Q: The target is Thioredoxin domain-containing protein 17 from Brachionus, or possibly one domain of it: MAKQSVFYSLKELKTYLNSIESVNRSIFILFTGNKDLPNEQSWCPDCNVADPVVKKCLEFLSEDSEFITCFVGDRPTWKNPQNEFRTDRDIQLKCIPTLVQWKKNKVLKEDQCADEALVQMLFEG

The starting binder is a nanobody: QVQLVESGGGLVQAEGSLRLSCLVSGDTFGTNPIGWYRQAPGKQREFVARIYVGGSTEYADSVRGRFTISKDNSKKTLYLQMGSLQPEDTAVYYCRLDSFESYWGQGTQVTVSS

This is the structural model for those sequences.
């Protein structure tokens, strides 16, 4: 099974990505909204549709791939134009959900992340 | 299958200390962030502290400086050392595996008397 990791901050995500920079494996990152507790539903409706689809598609990742989930904040945090993920020079996140292959020009945005065929195509690549 | 079992809760006087433990069964300990959450009566469950695989930590502002999260990978156990406890810290404390598909423990009650 592909390695899975989870992050709740840009600092922790970037520290991790730097620590694995020399590792030659495919890295996929899902940027998605935080989930409300305890019901585990996201404040982000598009994320609630996409997250289960992406989860289902993880079976298509090779064993030497890595899948990262990065939660970008609650609704007030994400809607703030100064949200760290929006302003970061390397990430410059414009919308959620966003699914990227790290350091490649392959990105799915919003409702594309809920399209099983597109997600499978991205993971199999 | 993942099971998380909290222990160490109880009744303590204000300014006192408690140490919570969470034993994690299954093969996912040490591969995901793991954390503590709490729920006071009539309130929503809230984040308390998280420890990442590499050992770095995050704390809610309300507990920063008073609580310390740690883990022992060999014992598959997460800890929360709670100091300078106040009545506002009274809650059920839950251990949670912060994976993409989260898993919760059953909770342990902490009651801080004035």
């Amino acid at each position: 099974m592909a390695k899975q990791s989870v992050f709740y901050s840009l600092k922790e995500l970037k520290t991790y990505l730097n620590s694995i920079e020399s590792v030659n494996r495919s890295i996929f990152i899902l940027f998605t909204g935080n989930k409300d507790l305890p019901n585990e539903q996201s404040w982000c409706p598009d994320c609630n549709v996409a997250d289960p689809v992406v989860k289902k598609c993880l079976e298509f990742l090779s064993e030497d791939s890595e899948f990262i989930t990065c939660f970008v904040g609650d609704r007030p945090t994400w809607k703030n134009p100064q949200n760290e993920f929006r302003t970061d020079r390397d990430i410059q996140l414009k919308c959620i959900p966003t699914l990227v292959q790290w350091k490649k020009n392959k990105v799915l945005k919003e409702d594309q992340c809920a399209d099983e065929a597109l997600v499978q195509m991205l993971f199999e690549g | 299958q993942v099971q998380l079992v909290e222990s160490g809760g109880g009744l303590v006087q204000a300014e006192g200390s408690l140490r919570l433990s969470c034993l994690v069964s299954g093969d996912t300990f040490g591969t995901n962030p793991i954390g503590w959450y709490r729920q006071a009566p009539g309130k929503q469950r809230e984040f308390v502290a998280r420890i990442y695989v590499g050992g770095s930590t995050e704390y809610a502002d309300s507990v920063r400086g008073r609580f310390t999260i740690s883990k022992d990978n060999s014992k598959k156990t997460l800890y929360l050392q709670m100091g300078s406890l106040q009545p506002e810290d009274t809650a059920v404390y839950y251990c949670r595996l912060d994976s993409f598909e989260s898993y919760w423990g059953q909770g342990t009650q902490v009651t801080v008397s004035s």

Where do they meet?

A: Numbering each chain sequentially, the site covers the target's strand from Gln4 to Phe7, loop residues Tyr8, Asp36 and Pro38 to Glu40, and helical Glu12. It also includes a patch where Leu30, Phe67 and Thr69, on strands, join Asp51, Val54, Lys55 and Leu58, on a helix. All structures and binding effects here are computer predictions, with no laboratory measurement behind them.

Q: Each mutant is compared with the template, the best design so far. What does Pro33 to Asn do, in the binder's CDR1?

A: Pro33 rests against the target's Val6. Replacing it brings a large predicted loss, and the mutant cannot be placed reliably on the target. A polar amide is probably a poor partner for valine, and the loop also gives up proline's rigidity.

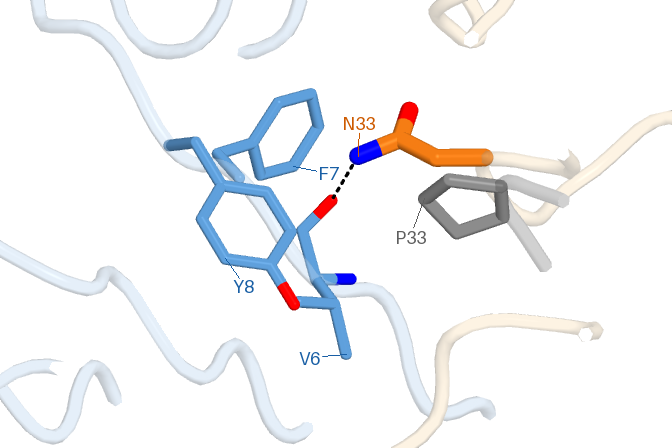
Pro33 to Asn, with the old side chain gray, the new one orange, and the target's Val6, Phe7 and Tyr8 blue. Throughout, dashed lines are the polar contacts of just the one model drawn; the text follows the consensus of the predictions, so the two can differ.

Q: And Tyr52 to Leu, in CDR2?

A: Tyr52 touches the target's Phe7 and Glu12 and hydrogen-bonds to the backbone of Tyr8. Predicted binding is essentially unchanged, so the template stays. Leucine lies against Tyr8, and the binder's Val53 reaches Phe7, while its Ser56 loses a hydrogen bond to Glu12. Such gains and losses may roughly cancel.

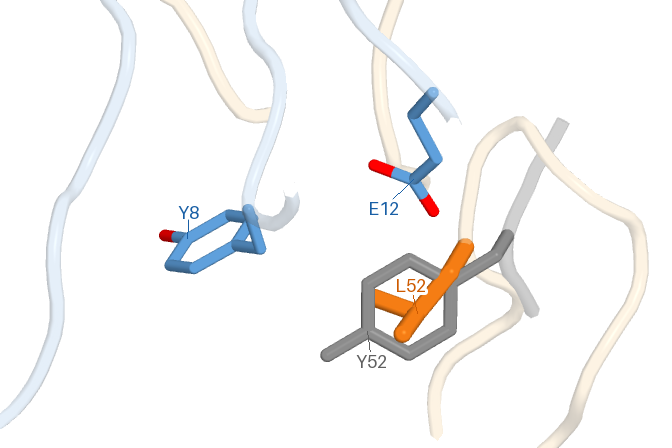
Tyr52 to Leu near the target's Tyr8 and Glu12, with the old binder laid onto the new pose.

Q: What about Arg96 to Met, in CDR3?

A: Arg96 forms a salt bridge with the target's Glu40. The modelled interaction gets much stronger, and this mutant becomes the template. Methionine has no lasting target contact, but the binder shifts: its Asp27 and Thr31 reach the target's Lys3, while contacts with Leu37 and Pro38 go. Removing the charge may allow a better overall fit, though that is an inference.

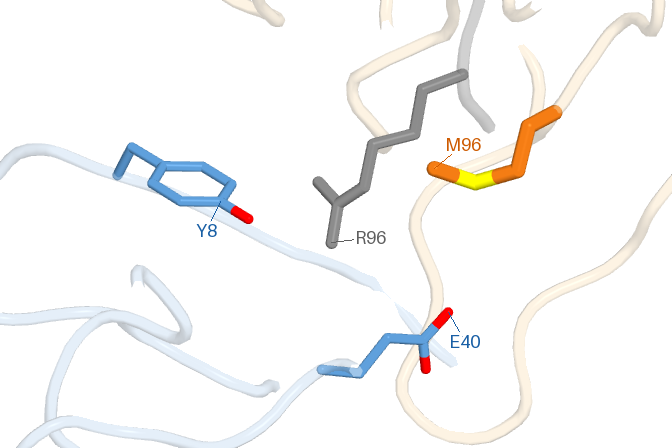
Arg96 to Met, with the target's Tyr8 and Glu40.

Q: How does Ser99 to Leu fare, also in CDR3?

A: In the template, Ser99 hydrogen-bonds to the target's Gln4. Predicted binding is sharply reduced, with no dependable pose, and the mutation is dropped. Leucine's side chain cannot hydrogen-bond and may be too bulky beside the target's strand.

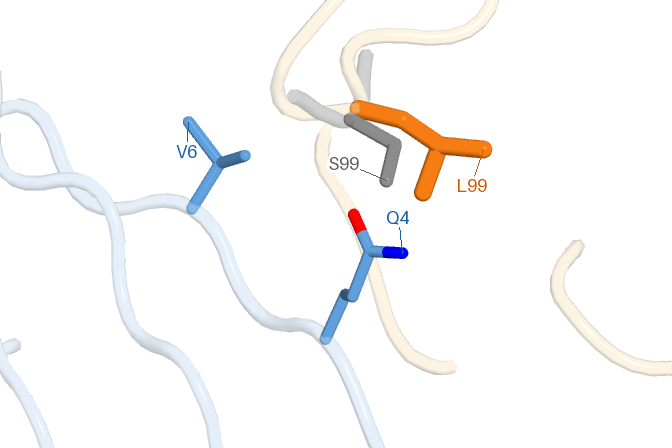
Ser99 to Leu, with the target's Gln4 and Val6.

Q: What happens with Glu101 to Trp, in the same loop?

A: Glu101 hydrogen-bonds to the target's Gln4 through both backbone and side chain, and lies against Gln4, Lys55 and Leu58. The result is a large predicted loss, leaving the binder's position uncertain. A broad, rigid indole probably cannot follow the path of the flexible glutamate, whose charge also suits a neighboring lysine.

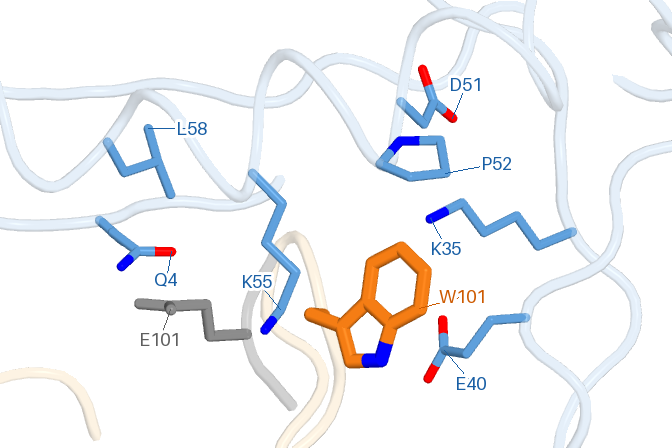
Glu101 to Trp among target residues including Gln4, Lys55 and Leu58.

Q: Suppose Asn32 to Lys in CDR1 comes with Phe100 to Trp in CDR3?

A: Asn32 hydrogen-bonds to the backbone of the target's Gln4 and touches Ser5. Phe100 nestles among the target's Leu30, Asp51, Val54, Lys55, Leu58 and Phe67. The modelled interaction gets far weaker, and no clear arrangement emerges. Lysine may be too long for the backbone bond, or tryptophan too large for the pocket; the pair cannot tell us which.

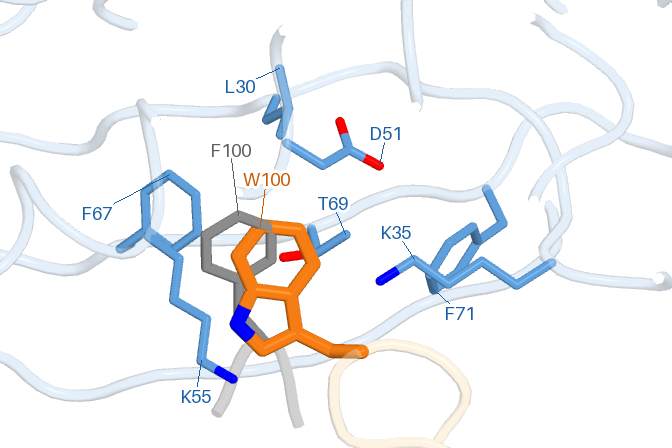
Phe100 to Trp among target residues including Leu30, Asp51, Lys55 and Phe67.

Q: How about Tyr52 to Val with Glu58 to Gln, both in CDR2?

A: Tyr52 now leans on the target's Tyr8, and Glu58 has no persistent partner. Together they give a large predicted gain, and both enter the template. Valine keeps the Tyr8 contact, and glutamine just grazes that ring. The binder's framework Tyr37 meets the target's Glu40, and its Gln44 meets Pro38 and Asn39, while the Lys3 contacts disappear. Less bulk or less negative charge may let the binder settle toward that loop, but neither mutation can be credited alone.

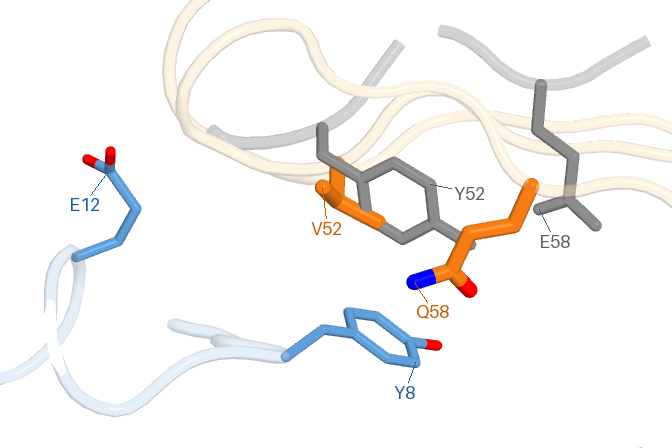
Tyr52 to Val and Glu58 to Gln, with the target's Tyr8 and Glu12.

Q: What does Glu101 to Thr do?

A: Glu101 still bonds to the target's Gln4 and rests against Gln4, Lys55 and Leu58. Predicted binding is greatly reduced, so glutamate stays. Threonine preserves the Gln4 contacts, hydrogen bonds included, but no longer reaches Lys55 or Leu58. That suggests the position needs length, and perhaps negative charge, as well as hydrogen bonding.

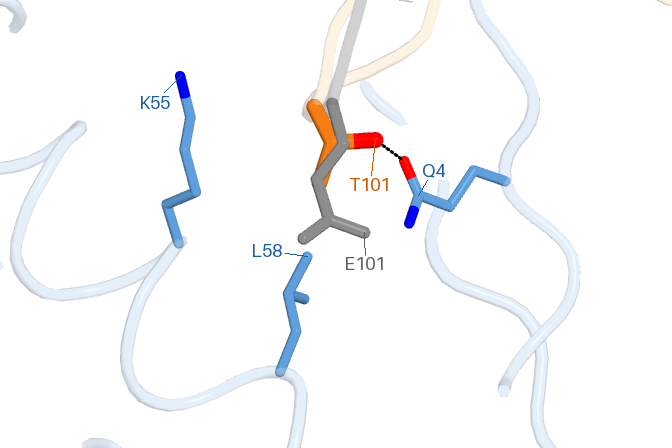
Glu101 to Thr, with the target's Gln4, Lys55 and Leu58.

Q: And Gly54 to Leu in CDR2, together with Asp98 to Tyr in CDR3?

A: Gly54 only skims the target's Glu12, whereas Asp98 sits against Val6 and Tyr8 and hydrogen-bonds to Tyr8. A large predicted loss follows, without a trustworthy pose. Both mutations add bulk, and leucine could also strain a turn that suits glycine. Either might be responsible.

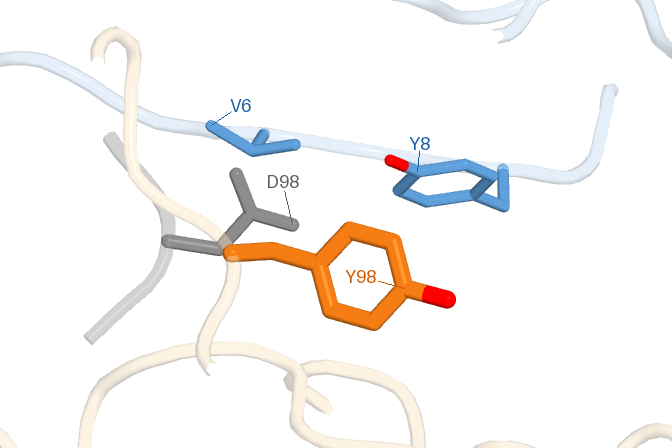
Asp98 to Tyr, with the target's Val6 and Tyr8.

Q: What does Ser99 to Leu do on the current template?

A: Ser99 retains its hydrogen bond to the target's Gln4 here. Once again the modelled interaction gets much weaker and the placement is unresolved. The same result in both backgrounds suggests a local preference for a small, polar side chain.

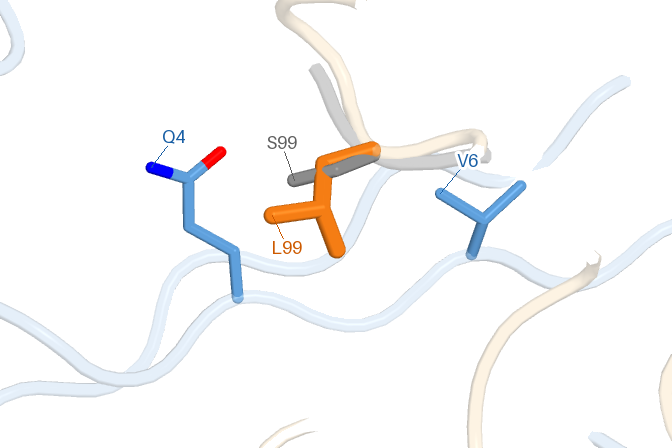
Ser99 to Leu beside the target's Gln4 and Val6.

Q: What of Phe100 to Arg with Glu101 to Tyr?

A: Phe100 fills the target's pocket around Leu30, Val54, Leu58 and Phe67, Glu101 lies along Lys55 and Leu58, and both hydrogen-bond to Gln4. Predicted binding is heavily reduced, and no convincing complex forms. Arginine would bring charge into a mostly nonpolar pocket, while tyrosine replaces a flexible acid with a ring. Both are plausible causes.

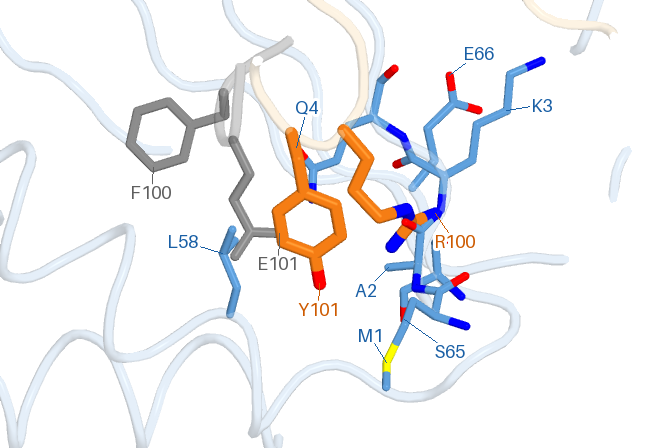
Phe100 to Arg and Glu101 to Tyr, laid onto the earlier design's pose, near target residues including Lys3, Gln4 and Leu58.

Q: How does Val53 to Ile turn out, in CDR2?

A: Val53 presses against the target's Phe7. The mutation produces a large predicted loss, with the binding geometry left in doubt. Isoleucine adds just one carbon, so the fit may be very tight, but the contacts do not explain an effect this big.

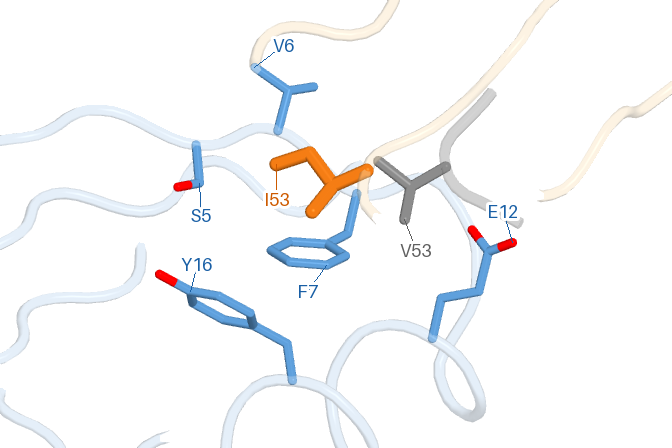
Val53 to Ile among target residues including Val6, Phe7 and Glu12.

Q: And Ser102 to Pro, in CDR3?

A: Ser102 has no consistent target contact in this template. Predicted binding is improved, and the mutant becomes the template. Proline makes no regular contact either, so the interface offers no direct explanation. Its ring restricts the backbone and may steady the loop carrying the binder's Phe100 and Glu101.

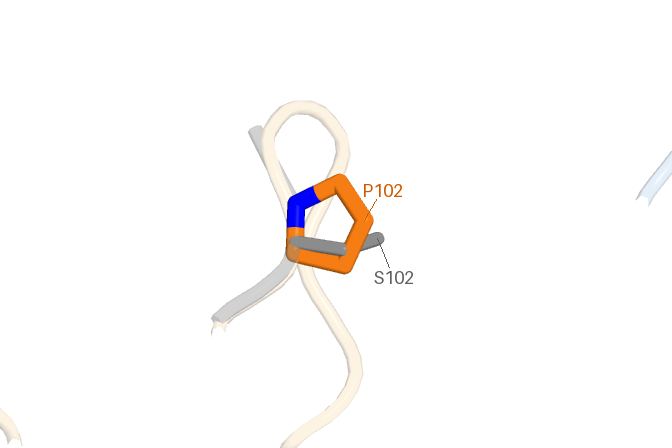
Ser102 to Pro, with no target residue close enough to be drawn.

Q: What follows from Pro33 to Ser?

A: Pro33 now contacts the target's Val6 and Tyr8. With serine, the modelled interaction gets far weaker, so proline remains. Serine hydrogen-bonds to the Val6 backbone but loses the ring's packing, and the binder's Gln44 and Arg45 lose contacts with the target's Asn39. As with asparagine, a polar group seems a poor substitute for a rigid, nonpolar ring.

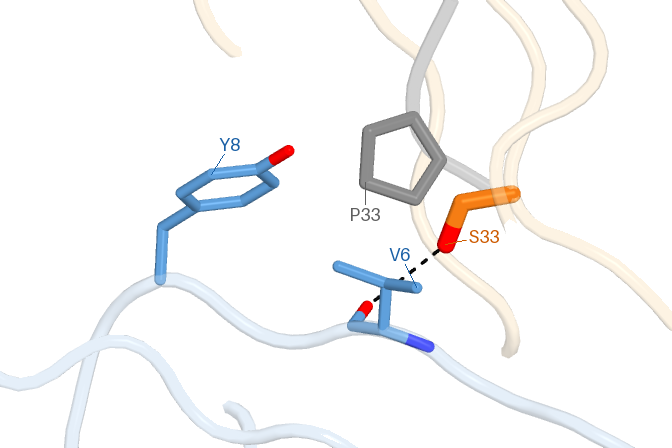
Pro33 to Ser, with the target's Val6 and Tyr8.

Q: How about Gln58 to Leu with Asp98 to Glu?

A: Gln58 brushes the target's Tyr8, while Asp98 hydrogen-bonds to it and touches both Val6 and Tyr8. The pair yields a large predicted loss and is not kept. Leucine finds no stable partner, and glutamate holds Tyr8 but loses Val6. The binder's Thr31 and Phe47 gain contacts, but its Tyr37 and Gln44 let go of the target's Pro38 to Glu40 stretch. The longer acid may displace the binder, although leucine's part cannot be separated out.

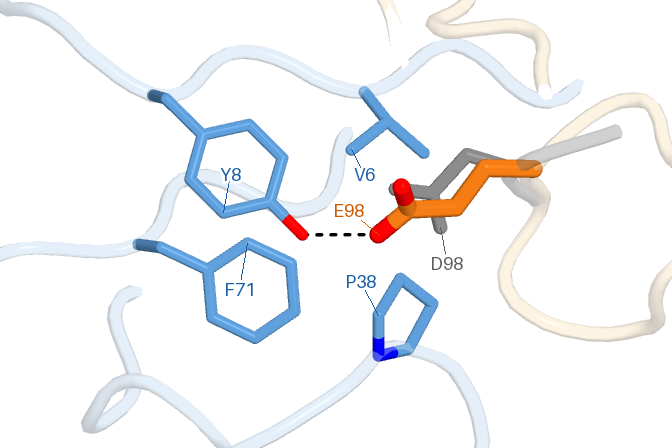
Asp98 to Glu, with the target's Val6, Tyr8, Pro38 and Phe71.

Q: And Arg50 to Leu in CDR2, with Glu101 to Arg?

A: Arg50 lies against the target's Tyr8, hydrogen-bonds to it and forms a salt bridge with Asp36. Glu101 bonds to Gln4 and touches Lys55 and Leu58. Predicted binding is drastically reduced, and the pose is unreliable. Leucine cannot make Arg50's polar bonds, and the new arginine would put positive charge near Lys55. Either or both could account for it.

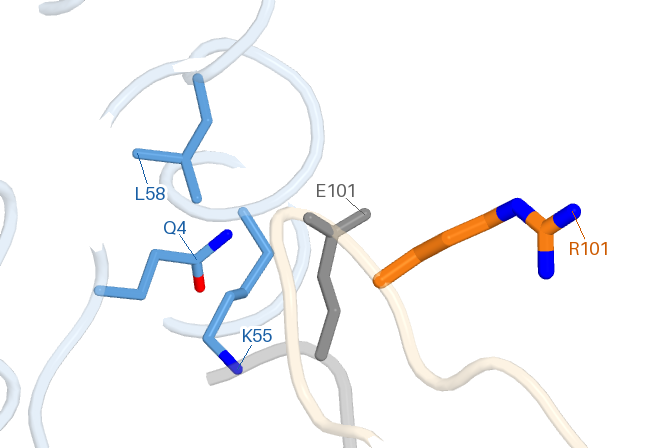
Glu101 to Arg, with the target's Gln4, Lys55 and Leu58.

Q: Which design is best overall?

A: The one carrying Tyr52 to Val, Glu58 to Gln, Arg96 to Met and Ser102 to Pro. It shows a large predicted gain over the start, with a confidently modelled interface. Its sequence is: QVQLVESGGGLVQAEGSLRLSCLVSGDTFGTNPIGWYRQAPGKQREFVARIVVGGSTQYADSVRGRFTISKDNSKKTLYLQMGSLQPEDTAVYYCMLDSFEPYWGQGTQVTVSS

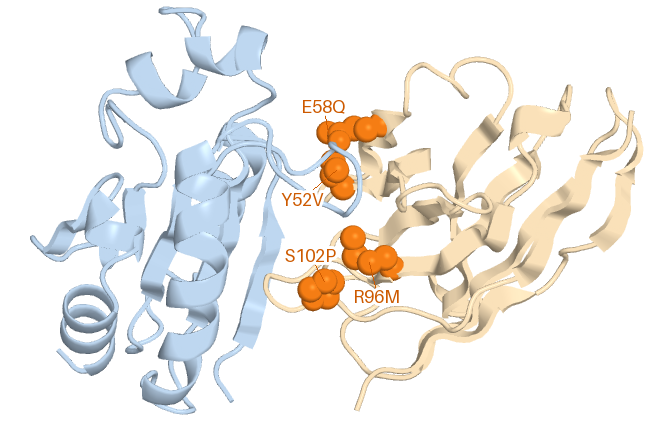
The whole final complex, with the target pale blue, the binder pale orange and the side chains that differ from the start as orange spheres.

Q: What does this target want from a binder?

A: The predictions favor a close fit along the target's strand from Gln4 to Tyr8. The binder's Asn32, Ser99, Phe100 backbone and Glu101 hydrogen-bond to Gln4. Compact, nonpolar Pro33, Val52 and Val53 cover Val6, Phe7 and Tyr8, with the short acid Asp98 bonding to Tyr8.

On one side, the favored design puts the Phe100 ring in the target's pocket around Leu30, Leu58 and Phe67, with the long, acidic Glu101 beside Lys55. On the other, the binder's Arg50 and Arg45 pair with the target's Asp36 and Glu40, and framework Tyr37, Gln44 and Trp104 rest on that loop. Away from direct contact, methionine is favored over arginine at binder position 96, and proline over serine at 102.

The predictions argue against polar replacements for Pro33, extra bulk at Val53 or Ser99, and a short or bulky substitute for Glu101. Changes to Asn32, Arg50, Gly54, Gln58, Asp98 and Phe100 bring predicted losses too, but appear only in pairs, so their individual requirements are less certain.